# UPF0102 protein LBMAG22_07130: binder design notes

The target is the UPF0102 protein LBMAG22_07130 from Bacteroidota.

Target sequence: MTKHIEIGIKGEDLAAEWLQKKGYKITHRNWRHRHFEIDIIARRGATLHFIEVKTRTSQLYGGPELSVNWKKMLRLKRAAVHYLHVHPGHSWIQFDIVAITLKNKQPPLIELFMDI

Starting design, the binder: MIRLRIRTNDDDDDDEAVFYIDPSKMSVQELVRLYYRISDEHIGNGGGDDDDIEYGLTLLFFEAYRLMRRAR

Structure prediction before any mutation:
């Protein structure tokens, strides 16, 4: 088994595929503007979702990596304001996290944490 | 009508910028415009203050947004 720099890329691809199966329409991936970055931007119904993807290889090692990281979440929210400036016309927005745990020889665990 | 106060971190005065927001009459785009108007008026090309002010503006933006959601 080889260790690859691909863990982050694989996690984001898995998140995108999983979201599409849940009815999300992905509008951007790895959106960059100036120094801002957003992993996935997607619509579902009337709501535009700004989505952070977190990928890990062990749930035991990470502890509650989904514990509130207010600095990182505020950075996402700051980036979203700039996205809305560049792409006007959205009435409802939401911030979500997709957490992906990659497991050896098992299907990945994918968890959605909504409205954070 | 909601009053939002932003503490300005200017040189010599303890000034506050005060904004009145009516969540039932505003859109997300109007909040974005307000965000950038305040940012342009209070964030010059000065160094470290810009991140602190944008941090505060972002918190105010999303508090106003939360109140907009509840009003509708």
């Amino acid at each position: 088994m080889t260790k690859h720099i691909e863990i982050g890329i694989k996690g984001e691809d898995l998140a995108a595929e999983w979201l599409q199966k849940k009815g999300y329409k992905i509008t951007h991936r790895n959106w960059r503007h100036r120094h801002f970055e957003i992993d996935i931007i997607a619509r579902r119904g009337a709501t535009l979702h700004f989505i952070e993807v977190k990928t890990r290889t062990s749930q035991l090692y990470g502890g509650p990596e989904l514990s509130v990281n207010w600095k990182k979440m505020l950075r996402l929210k700051r980036a979203a304001v700039h996205y809305l400036h560049v792409h006007p016309g959205h009435s409802w927005i939401q911030f979500d996290i997709v957490a992906i745990t990659l497991k050896n020889k098992q299907p990945p665990l994918i968890e959605l944490f909504m409205d954070i | 009508m909601i009053r939002l106060r932003i503490r300005t971190n200017d040189d010599d005065d303890d000034d506050e910028a005060v904004f009145y927001i009516d969540p039932s009459k505003m859109s997300v785009q109007e909040l974005v415009r307000l965000y950038y108007r305040i940012s342009d008026e209070h964030i010059g090309n000065g160094g470290g203050d810009d991140d602190d002010i944008e941090y505060g503006l972002t918190l105010l933006f999303f508090e106003a947004y939360r109140l907009m959601r509840r009003a509708r």

No laboratory measurements went into this page: the structures and the binding effects are all computational predictions.

## 1. Tyr36Phe and Phe61Gly

The best design so far is the starting design. Binder Tyr36, in the first helix, hydrogen-bonds to target His82 and lies against His82 and His85. Binder Phe61, in the second helix, rests on target Val81. Here Tyr36 loses its hydroxyl and Phe61 its whole side chain.

Predicted binding verdict, Tyr36Phe with Phe61Gly in the binder: much worsened. The starting design stays the best. The model gives no pose reliable enough to read contacts from. Glycine has no side chain to cover Val81, which probably hurts, but the pair doesn't separate the two effects.

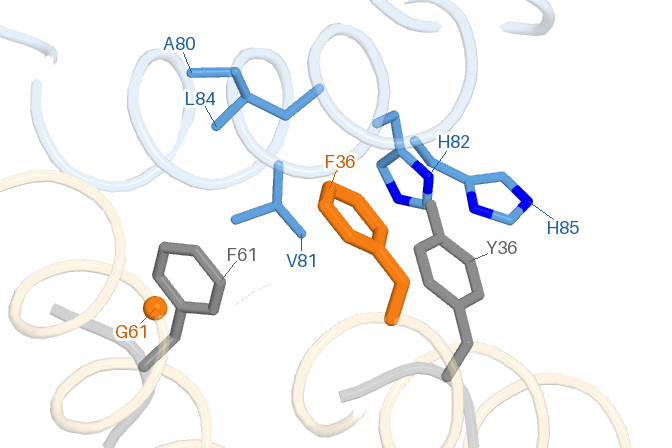
Tyr36Phe and Phe61Gly laid onto the earlier design's pose, with the old side chains gray, the new ones orange and target residues Ala80, Val81, His82, Leu84 and His85 blue. Dashes in these pictures mark polar contacts in a single prediction; only those that persist from model to model count as bonds in the text.

## 2. Val28Leu and Tyr55Asp

Binder Val28, in the first helix, touches target Ser91. Binder Tyr55, in the second, lies against target Trp70 and Leu74. The swaps bring a longer aliphatic chain at 28 and a negative charge at 55.

The outcome of Val28Leu with Tyr55Asp: predicted to stabilize the complex with the target. Both swaps are carried forward. Leu28 now reaches target Leu84 and His90 as well as Ser91, while Asp55 keeps Leu74 and forms a salt bridge with Arg78. Greater apolar reach and a paired charge plausibly both help; their shares are unknown.

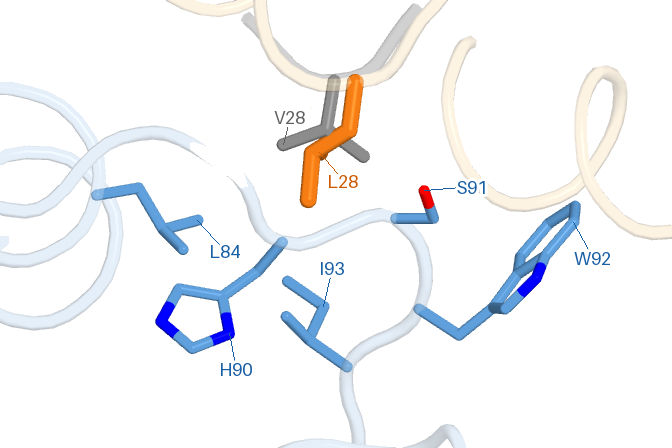
Val28Leu beside target residues Leu84, His90, Ser91, Trp92 and Ile93.

## 3. Val32Ser and Met68His

Binder Val32 packs against target Leu84 and His85 from the first helix. Binder Met68, near the end of the second, covers target Trp92. Both swaps replace an apolar side chain with a more polar one.

Computationally, the binder carrying Val32Ser and Met68His is predicted to bind far less favorably than the best design so far, which stays in place. No dependable pose comes out, so the new contacts are unknown. A likely reason is lost apolar cover over Leu84 and Trp92.

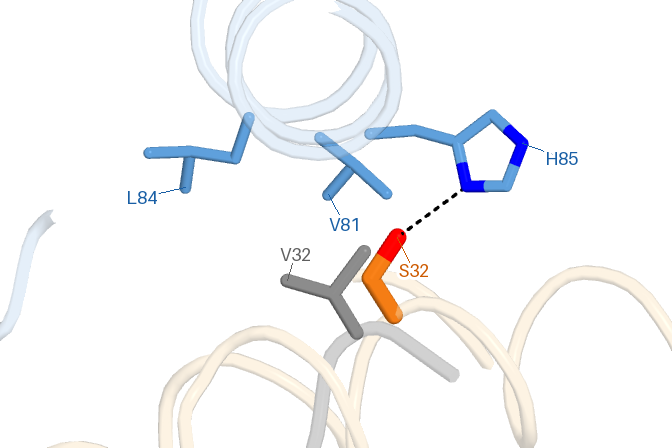
Val32Ser beside target residues Val81, Leu84 and His85.

## 4. Leu28Met and Leu59Tyr

Binder Leu28 holds target Leu84, His90 and Ser91. Binder Leu59, in the second helix, sits on target Leu74. One swap exchanges similar apolar chains; the other brings in a larger aromatic ring.

The predicted affinity conferred by Leu28Met with Leu59Tyr roughly equals that of the best design so far, so neither swap is kept. Met28 retains its neighbors and adds target Ile93, but Tyr59 has no steady contact. Perhaps the gain at one position offsets the loss at the other.

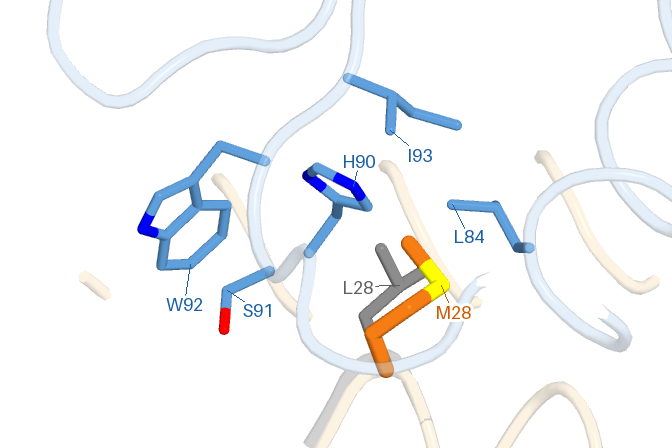
Leu28Met beside target residues Leu84, His90, Ser91, Trp92 and Ile93.

## 5. Asp55Asn and Arg69Glu

Binder Asp55 touches target Leu74 and pairs with Arg78. Binder Arg69, late in the second helix, packs on target Trp92 and pairs with Asp115. The first swap removes a charge; the second reverses one.

Carrying Asp55Asn and Arg69Glu, the modelled complex appears about as stable as the best design so far, which is retained. Asn55 still touches Leu74 and Glu69 still touches Trp92, but both salt bridges are gone. The contacts don't explain why this costs so little.

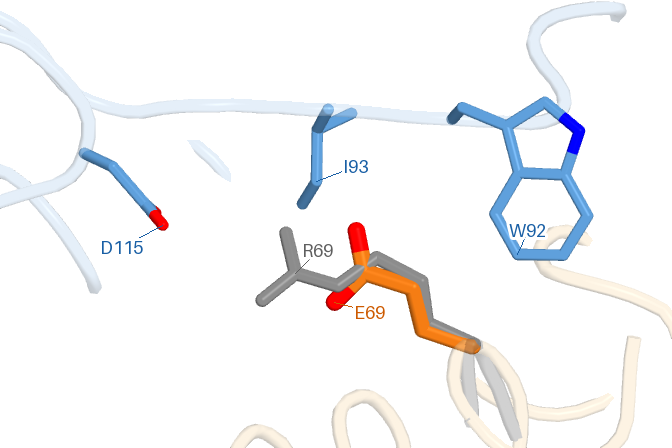
Arg69Glu beside target residues Trp92, Ile93 and Asp115.

## 6. Asp13Asn and Tyr36Phe

Binder Asp13 lies in a loop with no steady target contact. Binder Tyr36 hydrogen-bonds to target His82 and packs on His85. Tyr36Phe returns here with a different partner.

Note re Asp13Asn with Tyr36Phe: predicted to improve affinity for the target. Both swaps are carried forward. Asn13 still touches nothing, while Phe36 gives up the hydrogen bond and packs on target Val81, His82 and His85. Wider apolar contact may outweigh the lost bond, though a contribution from Asn13 can't be excluded.

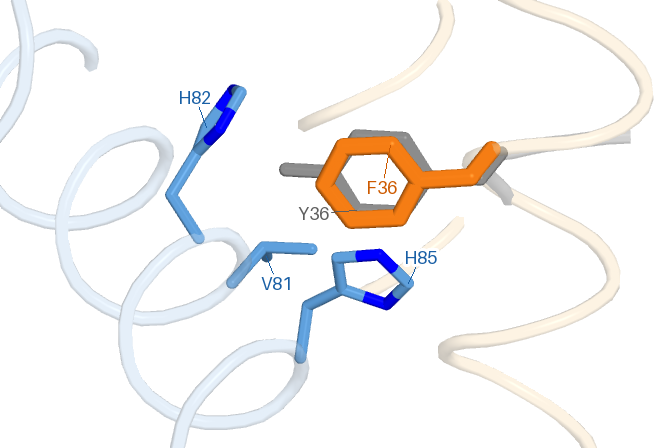
Tyr36Phe beside target residues Val81, His82 and His85.

## 7. Thr58Asn and Tyr65Met

Binder Thr58, in the second helix, touches target Leu74, Lys77 and Arg78. Farther along, binder Tyr65 packs on target Trp92 and Ile93 and hydrogen-bonds to the backbone of Ile93.

Predicted binding verdict, Thr58Asn with Tyr65Met in the binder: much worsened. The best design so far stands. There is again no trustworthy pose. Methionine has no hydroxyl with which to replace tyrosine's hydrogen bond, a probable part of the loss, but Thr58Asn may contribute too.

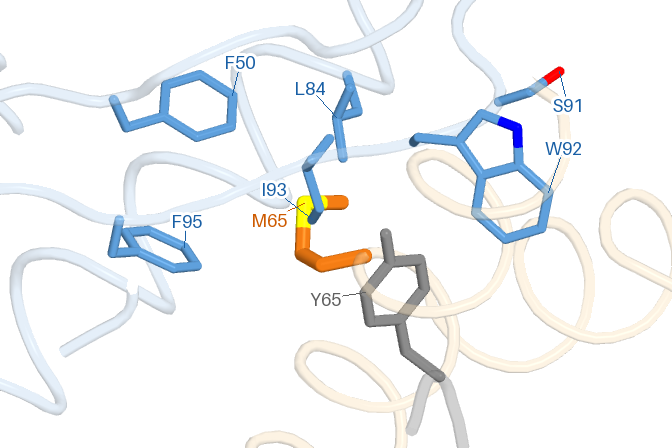
Tyr65Met laid onto the earlier design's pose, beside target residues Phe50, Leu84, Ser91, Trp92, Ile93 and Phe95.

## 8. Phe61Glu and Phe62Glu

These neighbors sit mid-way along the second helix. Binder Phe61 rests on target Val81; binder Phe62 covers Lys77, Val81, Ile93 and Phe95. Both aromatic rings become negatively charged chains.

The outcome of Phe61Glu with Phe62Glu: predicted to strongly destabilize the complex with the target. Neither is kept, and the model settles on no clear pose. Charged groups are probably poor company for Val81, Ile93 and Phe95, even with Lys77 nearby.

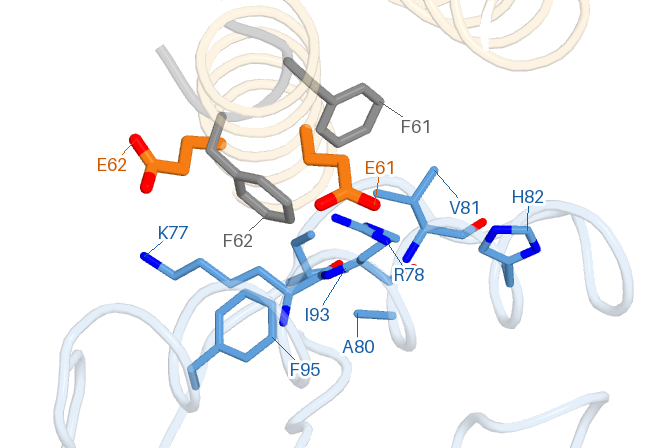
Phe61Glu and Phe62Glu laid onto the earlier design's pose, beside target residues Lys77, Arg78, Ala80, Val81, His82, Ile93 and Phe95.

## 9. Leu59Phe and Tyr65His

Binder Leu59 packs on target Leu74. Binder Tyr65 packs on target Trp92 and Ile93 and hydrogen-bonds to Ile93's backbone. Both replacements are aromatic.

Computationally, the binder carrying Leu59Phe and Tyr65His is predicted to bind far less favorably than the best design so far, which remains unchanged. Phe59 only grazes Leu74, yet His65 keeps every listed contact. That leaves the size of the drop largely unexplained.

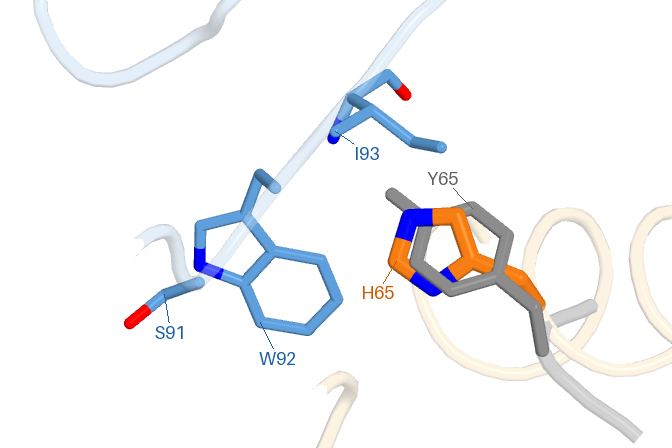
Tyr65His beside target residues Ser91, Trp92 and Ile93.

## 10. Val32Ile and Phe36Tyr

Binder Val32 packs on target Leu84 and His85; binder Phe36 packs on target Val81, His82 and His85. One swap lengthens an aliphatic chain, and the other restores the starting tyrosine.

The predicted affinity conferred by Val32Ile with Phe36Tyr trails that of the best design so far, so both are dropped. Ile32 and Tyr36 keep the old contacts, Tyr36 regains its hydrogen bond to His82, and binder Asp51 pairs with target Arg78. Only Leu28's contact with His90 disappears. The contacts don't account for the loss.

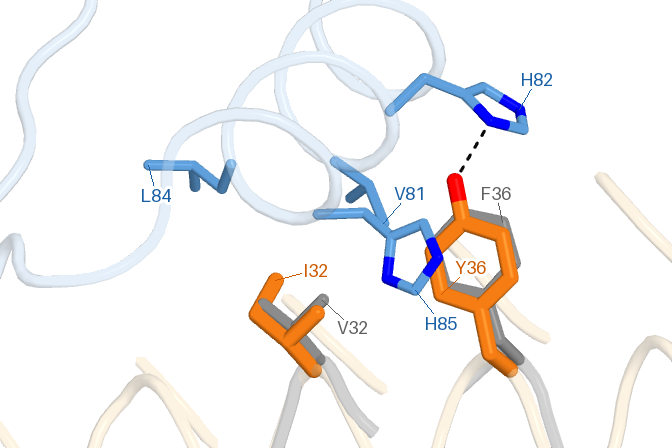
Val32Ile and Phe36Tyr beside target residues Val81, His82, Leu84 and His85.

## 11. Leu28Val, Tyr35Phe and Leu59Phe

Binder Leu28 touches target Leu84, His90 and Ser91, Tyr35 touches Val81, and Leu59 touches Leu74. The swaps shorten the first, remove a hydroxyl from the second and put a ring at the third.

Carrying Leu28Val, Tyr35Phe and Leu59Phe, the modelled complex appears less stable than the best design so far, which is kept. Val28 and Phe59 hold their neighbors only weakly, Phe35 keeps Val81, and Met68 loses Trp92. New polar contacts from Asp51 to Arg78 and Glu54 to His82 evidently don't compensate. Valine's shorter reach is one likely factor.

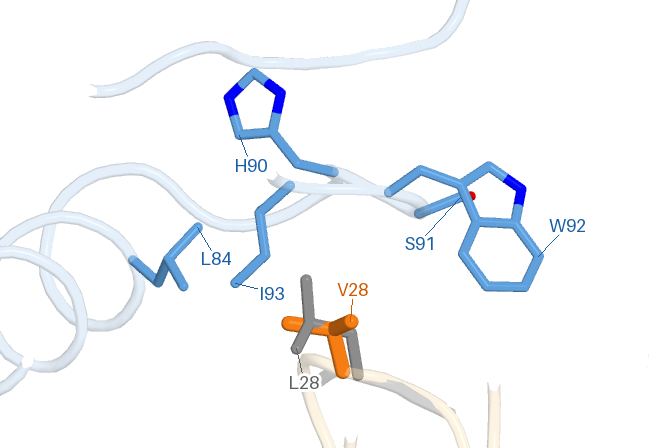
Leu28Val beside target residues Leu84, His90, Ser91, Trp92 and Ile93.

## 12. Phe36Tyr, Tyr65Trp and Arg69Gln

Binder Phe36 packs on target Val81, His82 and His85. Tyr65 covers Trp92 and Ile93 and bonds to Ile93's backbone, while Arg69 lies on Trp92.

Note re Phe36Tyr, Tyr65Trp and Arg69Gln: predicted to weaken affinity for the target greatly. None is kept. Tyr36 regains its bond to His82 but loses Val81; Trp65 adds Ser91 but loses the backbone bond; Gln69 stays on Trp92. The lost bond at 65 may matter, though three swaps are mixed here.

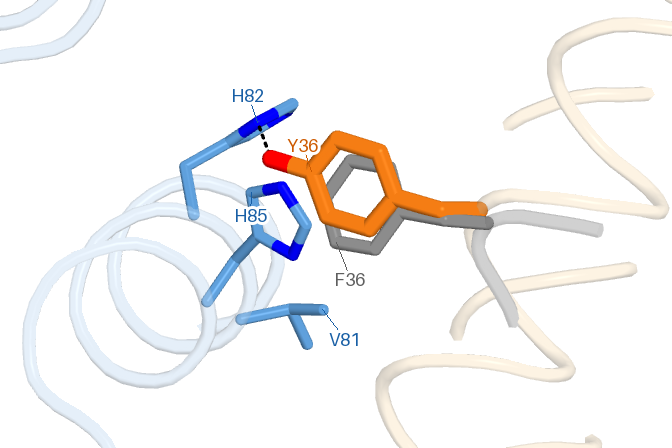
Phe36Tyr beside target residues Val81, His82 and His85.

## 13. Arg69Leu and Arg72Lys

Binder Arg69, in the second helix, and Arg72, in the loop after it, both pack on target Trp92. The first swap removes a positive charge; the second keeps it on a different side chain.

Predicted binding verdict, Arg69Leu with Arg72Lys in the binder: worsened. The best design so far remains. Leu69 still touches Trp92, but Lys72 scarcely does, and Tyr65 and Met68 lose it. Weaker cover of this large aromatic residue probably outweighs a new Asp51 salt bridge with Arg78.

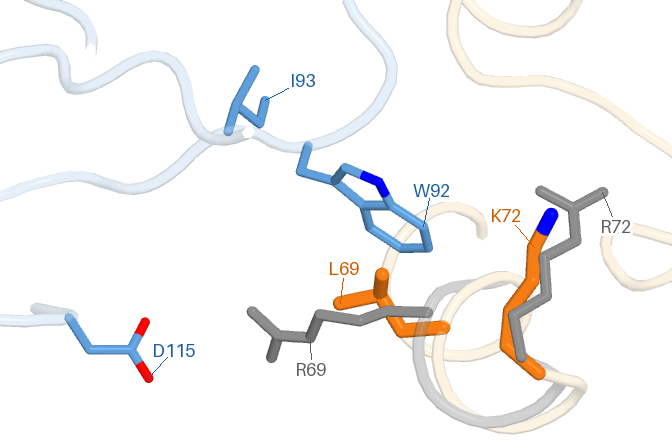
Arg69Leu and Arg72Lys beside target residues Trp92, Ile93 and Asp115.

## 14. Gly48Phe and Asp52Thr

Binder Gly48, in a loop, and Asp52, at the start of the second helix, have no steady target contact. The swaps add a large ring and remove a charge.

The outcome of Gly48Phe with Asp52Thr: predicted to leave the complex with the target about unchanged. Neither is carried forward. Phe48 and Thr52 don't touch the target either, which fits the small effect.

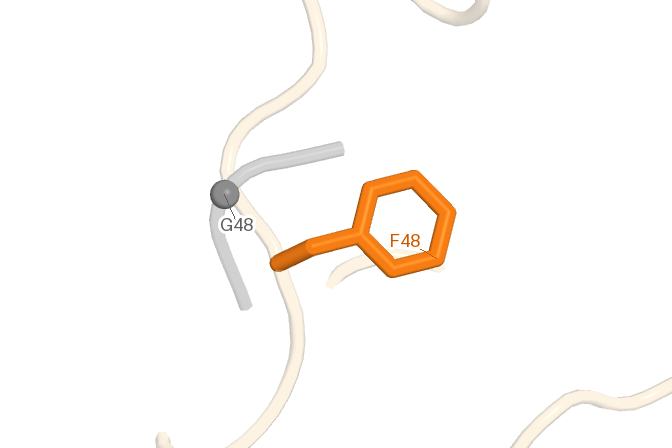
Gly48Phe, with no target residue close enough to be drawn.

## 15. Asp50Glu, Asp55Met and Phe62Leu

Binder Asp50, early in the second helix, has no steady contact. Asp55 touches target Leu74 and pairs with Arg78; Phe62 covers Lys77, Val81, Ile93 and Phe95.

Computationally, the binder carrying Asp50Glu, Asp55Met and Phe62Leu is predicted to bind more favorably than the best design so far. All three are carried forward. Glu50 pairs with target Arg34, Met55 keeps Leu74, and Leu62 keeps only Lys77 and Phe95. Elsewhere, Asp51 pairs with Arg78, Glu54 hydrogen-bonds to His82, and Phe61 gains Ile93. Glutamate's extra length may help it reach Arg34, but the gain belongs to the trio.

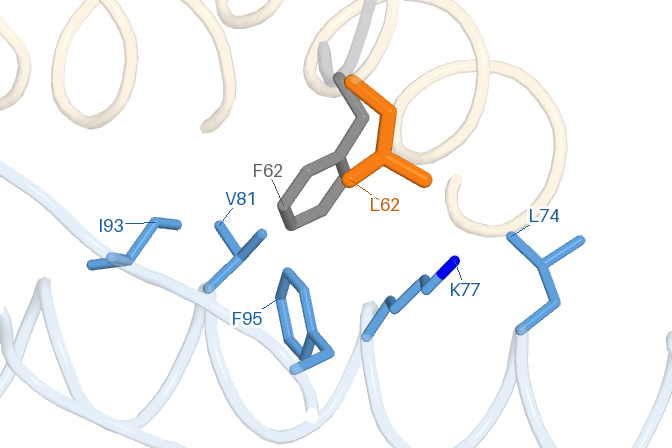
Phe62Leu beside target residues Leu74, Lys77, Val81, Ile93 and Phe95.

## 16. Phe36Arg and Glu54Lys

Binder Phe36 packs on target Val81, His82 and His85. Binder Glu54 packs on and pairs with target Arg78 and hydrogen-bonds to His82. Both swaps introduce positive charge.

The predicted affinity conferred by Phe36Arg with Glu54Lys falls far below that of the best design so far, which is kept. Arg36 bonds to His82 and touches His85, but lies near target Arg34; Lys54 lies near Arg78. Glu50 also loses its pairing with Arg34. Repulsion between like charges is the likely reason.

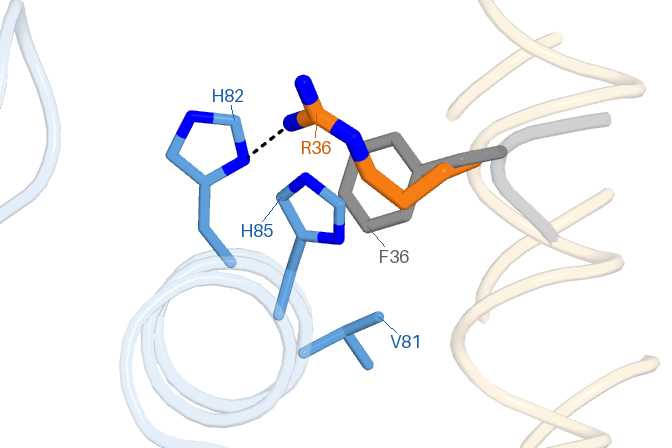
Phe36Arg beside target residues Val81, His82 and His85.

## 17. Ile6Lys and Phe61Leu

Binder Ile6, in the first strand, has no steady target contact. Binder Phe61 packs on target Val81 and Ile93. The swaps add a charge at 6 and replace a ring with a smaller aliphatic chain at 61.

Carrying Ile6Lys and Phe61Leu, the modelled complex appears less stable than the best design so far, so neither is kept. Lys6 still touches nothing; Leu61 holds Val81 but loses Ile93, and Leu28 loses His90. The smaller side chain at 61 may explain part of this, with Ile6Lys not ruled out.

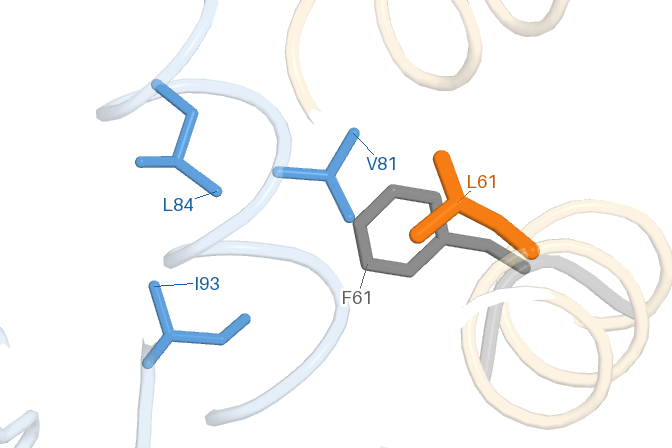
Phe61Leu beside target residues Val81, Leu84 and Ile93.

## The overall best design

The best design overall is the one from step 15. It carries Asp13Asn, Val28Leu, Tyr36Phe, Asp50Glu, Tyr55Met and Phe62Leu relative to the start, and its predicted binding is far better.

Final design, the binder: MIRLRIRTNDDDNDDEAVFYIDPSKMSLQELVRLYFRISDEHIGNGGGDEDDIEMGLTLLFLEAYRLMRRAR

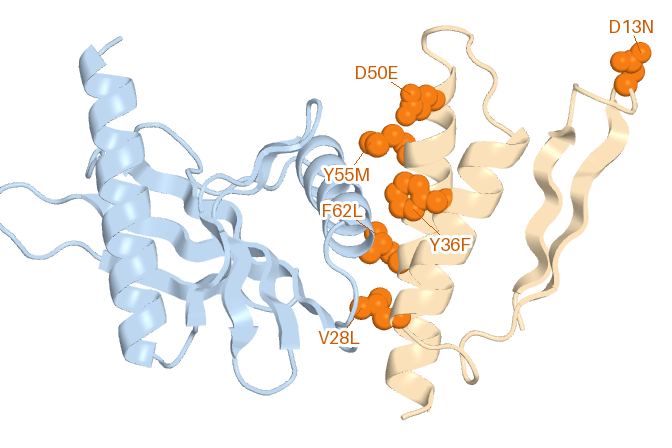
The whole final complex, with the target pale blue, the binder pale orange and the side chains that differ from the start as orange spheres.

## What this target wants from a binder

The predictions favor two binder helices that lay apolar side chains over the target's Leu74, Val81, Leu84, Trp92, Ile93 and Phe95, with acidic groups set near its arginines.

In the first helix, position 28 favors a long aliphatic chain: leucine and methionine look similar, while valine appears in weaker combinations. Position 32 suits valine; serine and isoleucine both appear in losing pairs, so the preference is tentative. Position 36 favors phenylalanine over tyrosine, and arginine looks like a poor choice, though every test there had a partner.

In the second helix, position 61 favors phenylalanine; glycine, glutamate and leucine all come with losses. Position 62 accepts leucine, whereas glutamate there falls in a failing pair. Tyrosine at 65 is worth keeping, since methionine, histidine and tryptophan all accompany large predicted losses. Leucine at 59 is a safe choice, as neither aromatic replacement brings a gain. Position 55 is tolerant: aspartate and methionine both occur in improved designs.

Charge needs care. Acids at 50, 51 and 54 can pair with target Arg34 or Arg78, and added positive charge nearby is best avoided. Yet the Asp51 pairing also appears in weaker variants, so a salt bridge alone doesn't secure a gain. Arginines at 69 and 72 help cover Trp92, but the evidence at 69 is mixed, because glutamate there, paired with Asp55Asn, makes little difference.